Heavy- and Light-Chain Replacements in an Antibody Fv against a SPOR Domain-Containing Protein

The target is a SPOR domain-containing protein from Aureivirga.

Target sequence: MNAQVDQSSDISELIEKKRDFNKNHDNFIDGYQIQLFNGKEAETRKRKKEFEKDFPEIEVSLFYFNPDWRLRIGNFKTRLEATKVLNKIKSKYRGARILETKIIY

Starting antibody, the first working design, numbered sequentially along each chain: VH: EVQLQQSGAELVRPGALVKLSCKASGFTSTRFFMHWVKQRPEQGLEWIGRIIPNSGNTIYDPKFQGKASITADTSSNTAYLQLSSLTSEDTAVYYCARGGLDYYPSDNVYWGQGTSVTVSS VL: DIQMTQSPASLSVSVGETVTITCRASENIYNYLAWYQQKQGKSPQLLVYAASVLVDGVPSRFSGSGSGTQYSLKINSLQSEDFGNYYCQHNIILLPQTFGGGTKLEIK

Predicted structure:
Amino acid sequence: MNAQVDQSSDISELIEKKRDFNKNHDNFIDGYQIQLFNGKEAETRKRKKEFEKDFPEIEVSLFYFNPDWRLRIGNFKTRLEATKVLNKIKSKYRGARILETKIIY
Amino acid sequence: EVQLQQSGAELVRPGALVKLSCKASGFTSTRFFMHWVKQRPEQGLEWIGRIIPNSGNTIYDPKFQGKASITADTSSNTAYLQLSSLTSEDTAVYYCARGGLDYYPSDNVYWGQGTSVTVSS
Amino acid sequence: DIQMTQSPASLSVSVGETVTITCRASENIYNYLAWYQQKQGKSPQLLVYAASVLVDGVPSRFSGSGSGTQYSLKINSLQSEDFGNYYCQHNIILLPQTFGGGTKLEIK
């Protein structure tokens, strides 16, 4: 099952080029994030503020993946961890989805 | 609300050892970097190193290897910076900062209030 | 390590002027660049990430730009609250995340 692959190719090449991170004993493994929303800047920033009001205990990050703006939660080691958080928010954020991604373990 | 609360100011003698703490509260994610940053009086910011608390993995700037030791206690959500063999060069404010474990840059960055360390003979 | 060279070290200007602070990386940092503002006695505050993305609440008179090894922070029509210290930092994951030397922005 393929992860969503819509990041800039320049960023992916940066990660590959910096193989020194393997020498630091940090390992990348398959993991998960929750994507709350993607769209234009103004709407995405508005949704971030609404989410922070609704769930102040849950960190949300704003990413710019040219030309798209994205809101994502967490880096989760297991799908179960991600699903627990998704279940807390999905009644208010029905479009939220779990994505597969690389995480640092 | 999320915050990083650092330990109080330290007045110590040369040659001593000090251990500073940074307690995270209000966060639900347990996967993050905790960074330590030094700022001498009227000087710029120097990155010391960071830890991934869950694994204990650390990276240091070479200038701080042998001087600084970064640890964490996940049961108390606290990271520590230990400074050894203190000299006047170690007189500074020390900040902790929390960053996400994301490949790509984001706005997920939080700073503690800083801890002043004064090394005085 | 990737060295970050920031200029100028200090700048004396009047309210209403426009300033540009520059930051050069010793190698390509692929827009993994942050700008911080630090006021006297306070923690650093993130202004810009990913070279050009403003943090929410940062006034639009601030703008970040650049790519590769050359980056800039521009402040249009300076306000009195903009005086203080500014730092660039690269934040490539898993590398030491070094800061530039800083720029002290003073009222003329």

Every structure and outcome below is computed rather than measured: no binder described here has been made or tested, and all effects on binding are predictions.

1. Swapped into the working design, the heavy-chain D102A/D107E change is predicted to boost binding to the target, and both replacements are carried forward. Both sit in CDR-H3. D102 hydrogen-bonds to target Q33 and N75 and rests on F63; A102 keeps only the F63 contact. D107 pairs with target K48 and also touches L62, whereas E107 forms salt bridges with both R45 and K48. The longer acid probably suits this basic patch, though the two replacements are not separated.

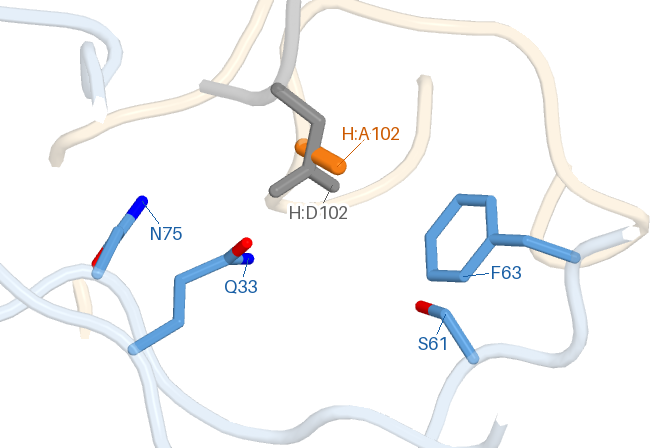
Heavy-chain D102A, with the old side chain in gray, the new one in orange and target residues Q33, S61, F63 and N75 in blue. Throughout, dashed lines are the polar contacts of just the one model drawn; the description keeps to bonds found in a majority of the models.

2. Entry for heavy-chain S55N/Y104M; relative to the working design, predicted binding deteriorates sharply, and neither replacement is kept. In CDR-H2, S55 makes little contact, while N55 hydrogen-bonds to the backbone of target Y105. In CDR-H3, Y104 hydrogen-bonds to target Q33 and R72 and lies against F63 and F65; M104 keeps the two phenylalanines but loses both hydrogen bonds. These contacts do not readily account for so large a fall.

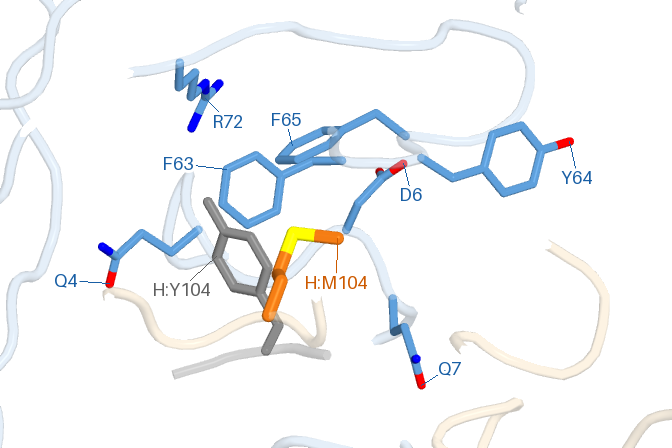
Heavy-chain Y104M beside target residues Q7, F63, F65 and R72.

3. The heavy-chain N54H/G100T/Y104M variant is predicted to bind the target about as well as the working design, which stays unchanged. In CDR-H2, H54 gives up the hydrogen bond that N54 makes to the backbone of target Y105. In CDR-H3, T100 touches its surroundings only lightly, as G100 does, and M104 again trades polar contacts with Q33 and R72 for hydrophobic contact alone. Elsewhere, heavy-chain R31 gains a hydrogen bond to Y105 and Y103 reaches I104, so gains and losses may roughly cancel.

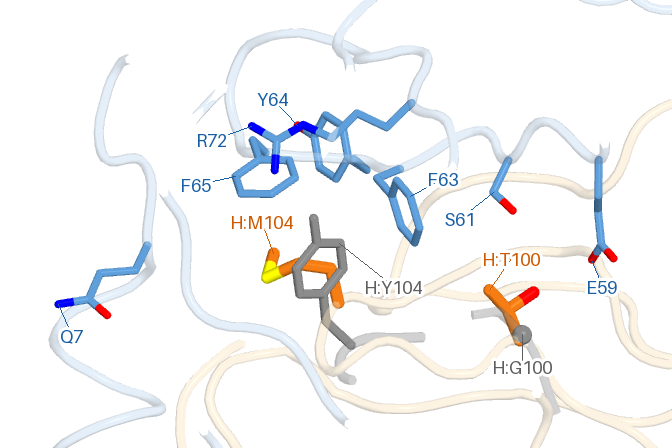
Heavy-chain Y104M and G100T with target residues E59, S61, F63, F65 and R72.

4. Heavy-chain A102E/Y104F/E107N/N108Y is predicted to impair binding severely, and the working design is retained. All four replacements fall in CDR-H3. Before them, A102 touches target F63, Y104 reaches Q33, R72, F63 and F65, E107 pairs with R45 and K48, and N108 hydrogen-bonds to S61 and the backbone of V60. Afterwards the model places none of the new side chains reliably. Asparagine at 107 has no charge to offer the two basic residues, which may contribute.

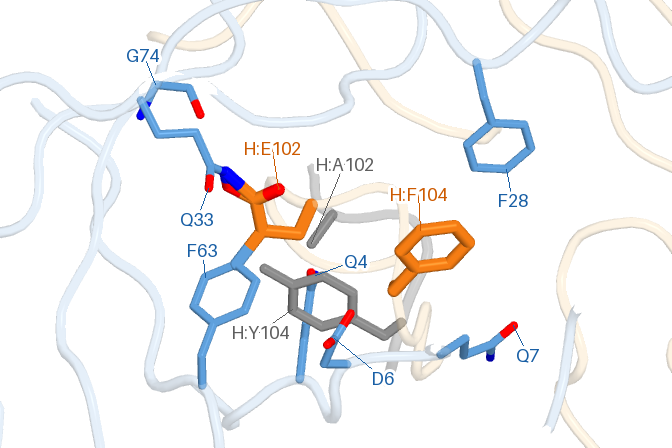
Heavy-chain Y104F and A102E near target residues Q33, F63 and G74.

5. Versus the working design, heavy-chain L101K/Y103A with light-chain V53W/I92F is predicted to bind far worse, and it is set aside. In CDR-H3, K101 loses most of L101's contact with target E59 and its backbone hydrogen bond to N75, while A103 no longer covers F28 and K102. In the light chain, W53 spreads from W69 onto T44, R45, K48 and L62, and F92 adds I11 to L14. The whole pose shifts, and the heavy-chain R98 salt bridge with E59 disappears. Removing the aromatic ring at 103 is a plausible part of the cost.

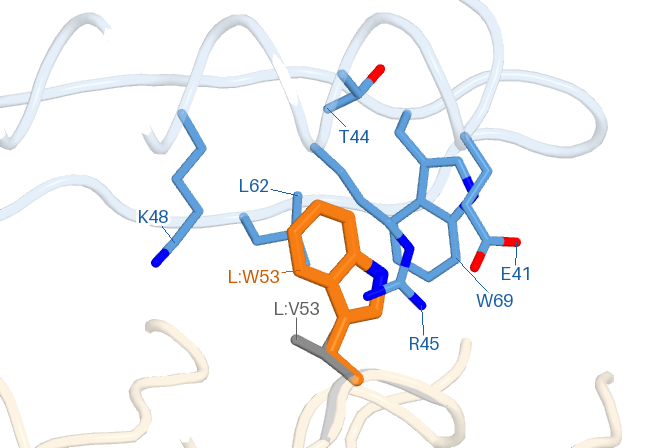
Light-chain V53W, with the old binder laid onto the new pose, near target residues R45, K48, L62 and W69.

6. Swapped into the working design, the heavy-chain I52L/L101T change is predicted to impair binding to the target greatly, so neither replacement is adopted. In CDR-H2, L52 keeps I52's contacts with target N27 and I104 and adds Y105. In CDR-H3, T101 retains the backbone hydrogen bond to N75 but loses the side-chain contact with E59. Threonine is smaller and more polar than leucine, which may weaken the fit at 101.

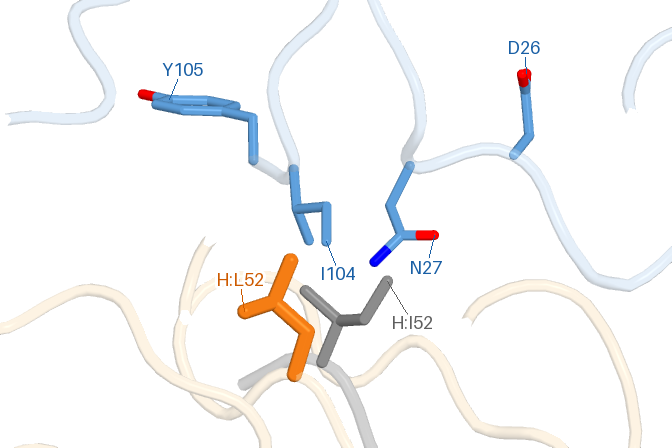
Heavy-chain I52L among target residues D26, N27, I104 and Y105.

7. Entry for heavy-chain S55N/N57S with light-chain V53I; relative to the working design, predicted binding improves, and all three replacements are carried forward. In CDR-H2, N55 now hydrogen-bonds to the backbone of target D26 and touches Y105, while S57 hydrogen-bonds to N27, where N57 makes only slight contact. In CDR-L2, I53 stays against W69 as V53 does. The added polar contacts from CDR-H2 may help, but the trio is not taken apart.

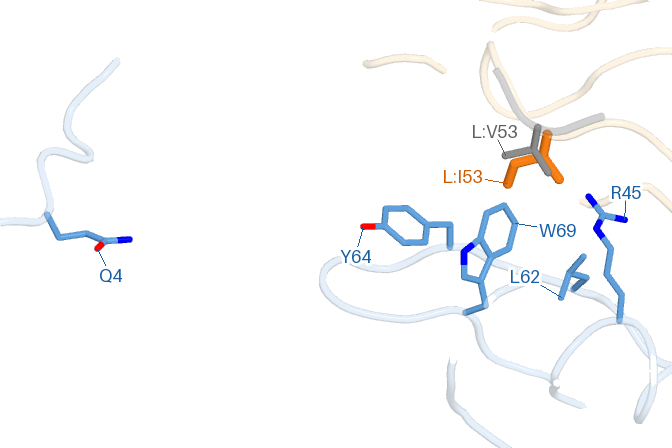
Light-chain V53I with target residues R45, L62, Y64 and W69.

8. The heavy-chain N54H/Y104M variant with light-chain Y32F is predicted to bind the target far worse, and the working design stands. H54 still touches target Y105 but loses N54's hydrogen bond to its backbone. M104 gives up Q33 and R72 and spreads over Q7, S8, I11, F63 and F65. In CDR-L1, F32 settles on I11, where Y32 has no steady contact. Heavy-chain R50 loses its hydrogen bond to N27, and light-chain Y49 loses one to the backbone of L62. Other polar contacts appear, so the size of the drop remains unexplained.

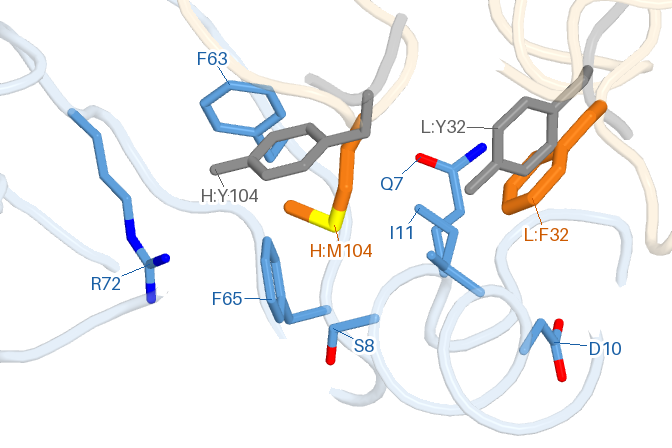
Heavy-chain Y104M and light-chain Y32F with target residues Q7, S8, I11, F63 and F65.

9. Heavy-chain R31S/N54H/G100T/Y104M is predicted to improve binding, and all four replacements enter the working design. In CDR-H1, S31 abandons most of R31's contacts with target N75, K77, I104 and Y105. H54 keeps only its packing against Y105, T100 gains a hydrogen bond to E59, and M104 stays on F63 and F65. The pose shifts, bringing heavy-chain F27 against E57, I58 and E59. Removing a positive charge near K77 may help, but no single replacement can be credited.

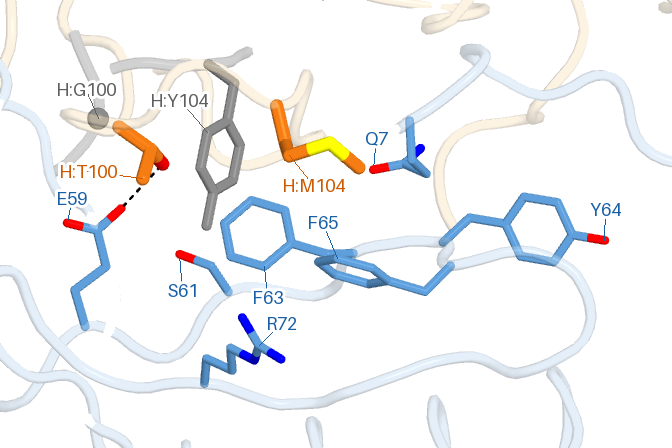
Heavy-chain Y104M and G100T with target residues Q7, E59, S61, F63 and F65.

10. Versus the working design, heavy-chain F27L/I52T/P105T is predicted to bind far worse, and none of it is kept. In CDR-H1, L27 still touches target E57 and E59 but loses I58. In CDR-H2, T52 gains a hydrogen bond to D26, and in CDR-H3, T105 exchanges V5 for F63. Meanwhile heavy-chain T100 loses its hydrogen bond to E59, and M104 leaves F63. Leucine lacks phenylalanine's flat ring, so poorer cover at 27 may be one factor.

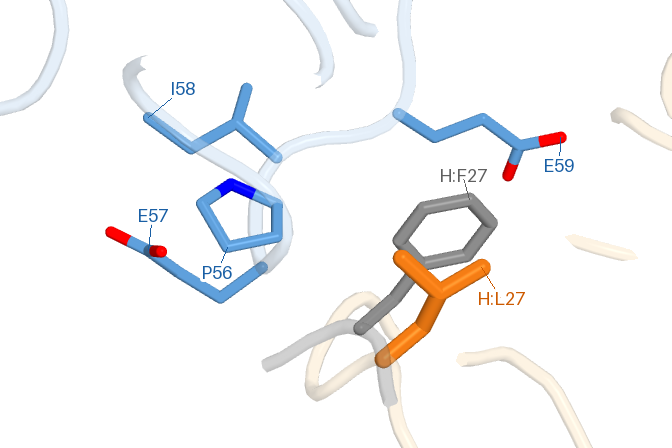
Heavy-chain F27L over target residues P56, E57, I58 and E59.

11. Swapped into the working design, the heavy-chain S106W change with light-chain N31M/D56Y/L95Q is predicted to impair binding to the target severely, and the design reverts. Beforehand, S106 in CDR-H3 touches target F63, N31 hydrogen-bonds to the backbone of Q4, D56 pairs with K49, and L95 lies on K18. None of the replacements is positioned dependably in the model. Tryptophan is much bulkier than serine and may not fit beside F63.

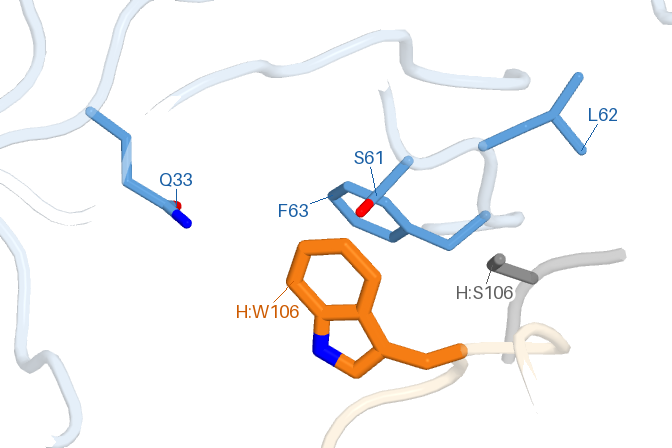
Heavy-chain S106W near target residues Q33, S61, L62 and F63.

12. Entry for light-chain Y32F/I92V; relative to the working design, predicted binding persists essentially unchanged, and the pair is not carried forward. In CDR-L1, F32 lies on target I11 just as Y32 does. In CDR-L3, V92 remains on L14 like I92. Each replacement preserves a hydrophobic contact, which probably explains the tolerance; the tyrosine hydroxyl seems to matter little here.

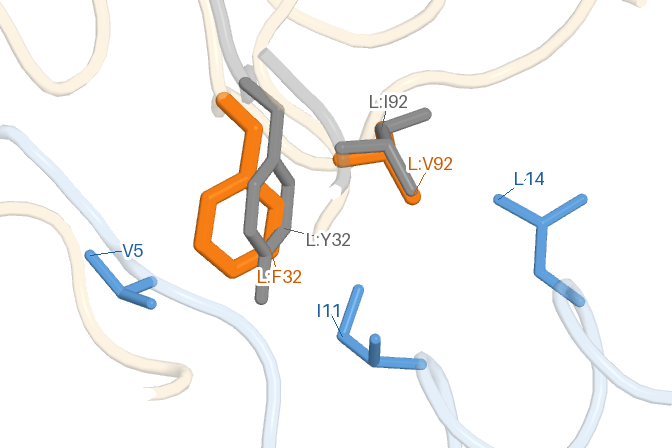
Light-chain Y32F and I92V with target residues V5, I11 and L14.

13. The heavy-chain G26S/R98E variant with light-chain S52R is predicted to bind the target far worse, and the working design remains in place. G26 in CDR-H1 only grazes target P56 and E57. R98 in CDR-H3 forms a salt bridge with E59, and S52 in CDR-L2 hydrogen-bonds to the backbone of A3. The replacements have no reliable modelled placement. R98E sets an acid where a base had faced E59, so repulsion is a likely contributor.

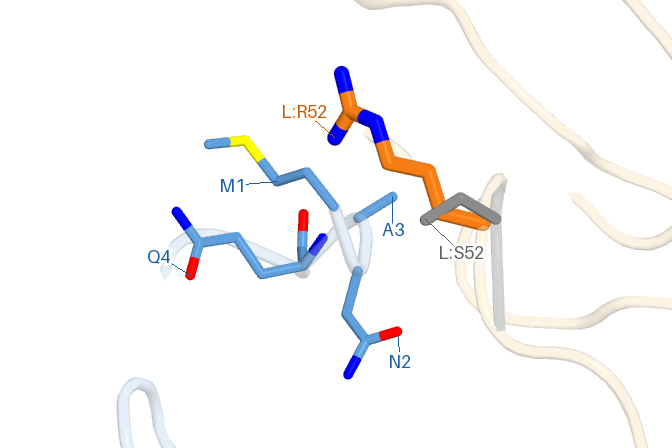
Light-chain S52R, with the variant laid onto the earlier design's pose, near target residues M1, N2, A3 and Q4.

14. Light-chain L54H/D56G is predicted to make no real difference to binding, and the working design is left as it was. Both positions are in CDR-L2. H54 keeps the hydrogen bond that L54's backbone makes to target R45. G56 loses D56's salt bridge with K49 and barely meets R45. That salt bridge therefore appears to contribute little to the predicted binding.

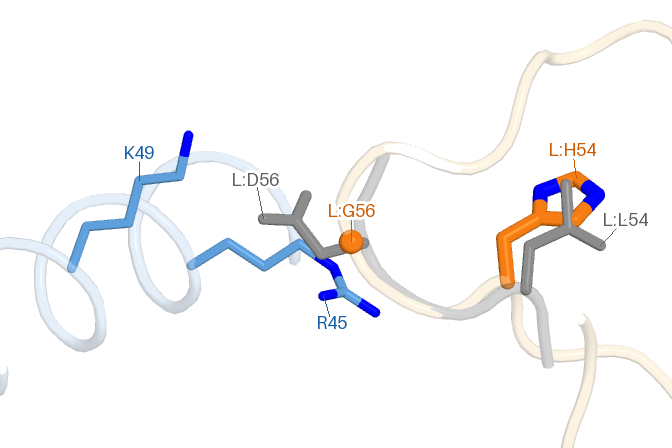
Light-chain L54H and D56G with target residues R45 and K49.

15. Versus the working design, heavy-chain T100R/E107D with light-chain L94F is predicted to bind far worse, and it is not adopted. In CDR-H3, R100 drops T100's hydrogen bond to target E59 for S61 and the backbone of G74, while D107 pairs with K48 instead of R45. In CDR-L3, F94 exchanges I15 for L14, K17, K18, F21 and F28. The pose shifts, and heavy-chain F27 leaves E57 and I58. The larger side chains may force that movement.

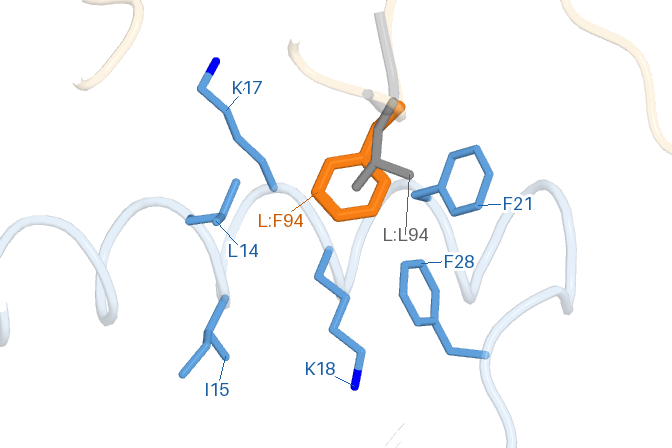
Light-chain L94F among target residues L14, I15, K17, K18, F21 and F28.

16. Swapped into the working design, the heavy-chain I52L/Y103F change with light-chain L95N is predicted to impair binding to the target, though less drastically than the heaviest losses above, and is dropped. L52 still makes only slight contact. F103 keeps target F28, gains I11 and L14, and loses I104. N95 hydrogen-bonds to K18 instead of resting on it. Heavy-chain N55, L101 and N108 lose hydrogen bonds to Y105, N75 and K48, which may outweigh the hydrophobic gains.

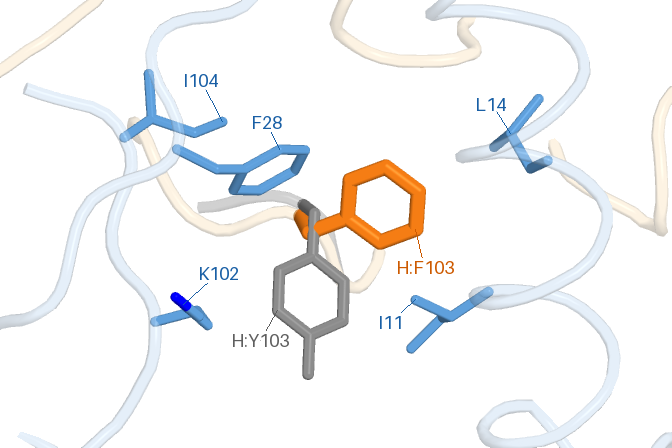
Heavy-chain Y103F with target residues I11, L14, F28 and I104.

17. Entry for heavy-chain I52V/L101F with light-chain L95I; relative to the working design, predicted binding deteriorates severely, and the replacements are rejected. V52 has no steady contact with the target. F101 keeps its backbone hydrogen bond to N75 and covers E59, S61, I73 and G74, but leaves I104 and Y105. I95 stays on K18. Heavy-chain T100 and N108 lose hydrogen bonds to E59 and K48; the bulkier ring at 101 may disturb these neighbours.

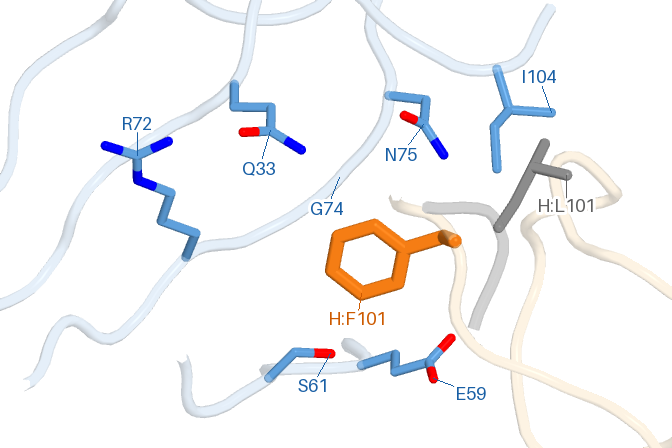
Heavy-chain L101F with target residues E59, S61, G74, N75 and I104.

The overall best is the design reached in step 9, predicted to bind far better than the starting antibody.

Final design: VH: EVQLQQSGAELVRPGALVKLSCKASGFTSTSFFMHWVKQRPEQGLEWIGRIIPHNGSTIYDPKFQGKASITADTSSNTAYLQLSSLTSEDTAVYYCARGTLAYMPSENVYWGQGTSVTVSS VL: DIQMTQSPASLSVSVGETVTITCRASENIYNYLAWYQQKQGKSPQLLVYAASILVDGVPSRFSGSGSGTQYSLKINSLQSEDFGNYYCQHNIILLPQTFGGGTKLEIK

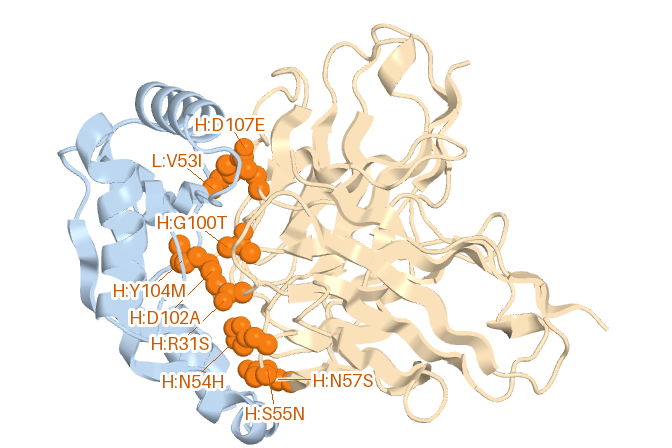
The whole final complex, with the target pale blue, the binder pale orange and the side chains that differ from the start shown as orange spheres.

The predictions favor a binder whose CDR-H3 carries the centre of the interface. Heavy-chain 107 should be acidic to face target R45 and K48; glutamate is the favored choice, while replacing it with asparagine or aspartate occurs only in losing combinations. Heavy-chain 98 should stay basic opposite E59. Position 103 calls for an aromatic residue against F28, with tyrosine preferred, and 101 for leucine, since lysine, threonine and phenylalanine all accompany large predicted losses. Methionine at 104 suits F63 and F65 only in some company: its combinations range from far worse to better.

Around this core, phenylalanine at heavy-chain 27 covers E57, I58 and E59, and small polar residues at 55 and 57 suit CDR-H2. Isoleucine at 52 is best left alone, as leucine, threonine and valine all occur in losing sets. On the light chain, hydrophobic side chains of moderate size fit at 53 and 92, against W69 and L14, and an aromatic one at 32, against I11. Positions 54 and 56 look tolerant of the changes in step 14, whereas every set replacing L95 loses. What to avoid is reversed charge opposite E59, and bulky replacements at tightly packed sites such as heavy-chain 106. Because the replacements were tested in groups, these single-position lessons remain provisional.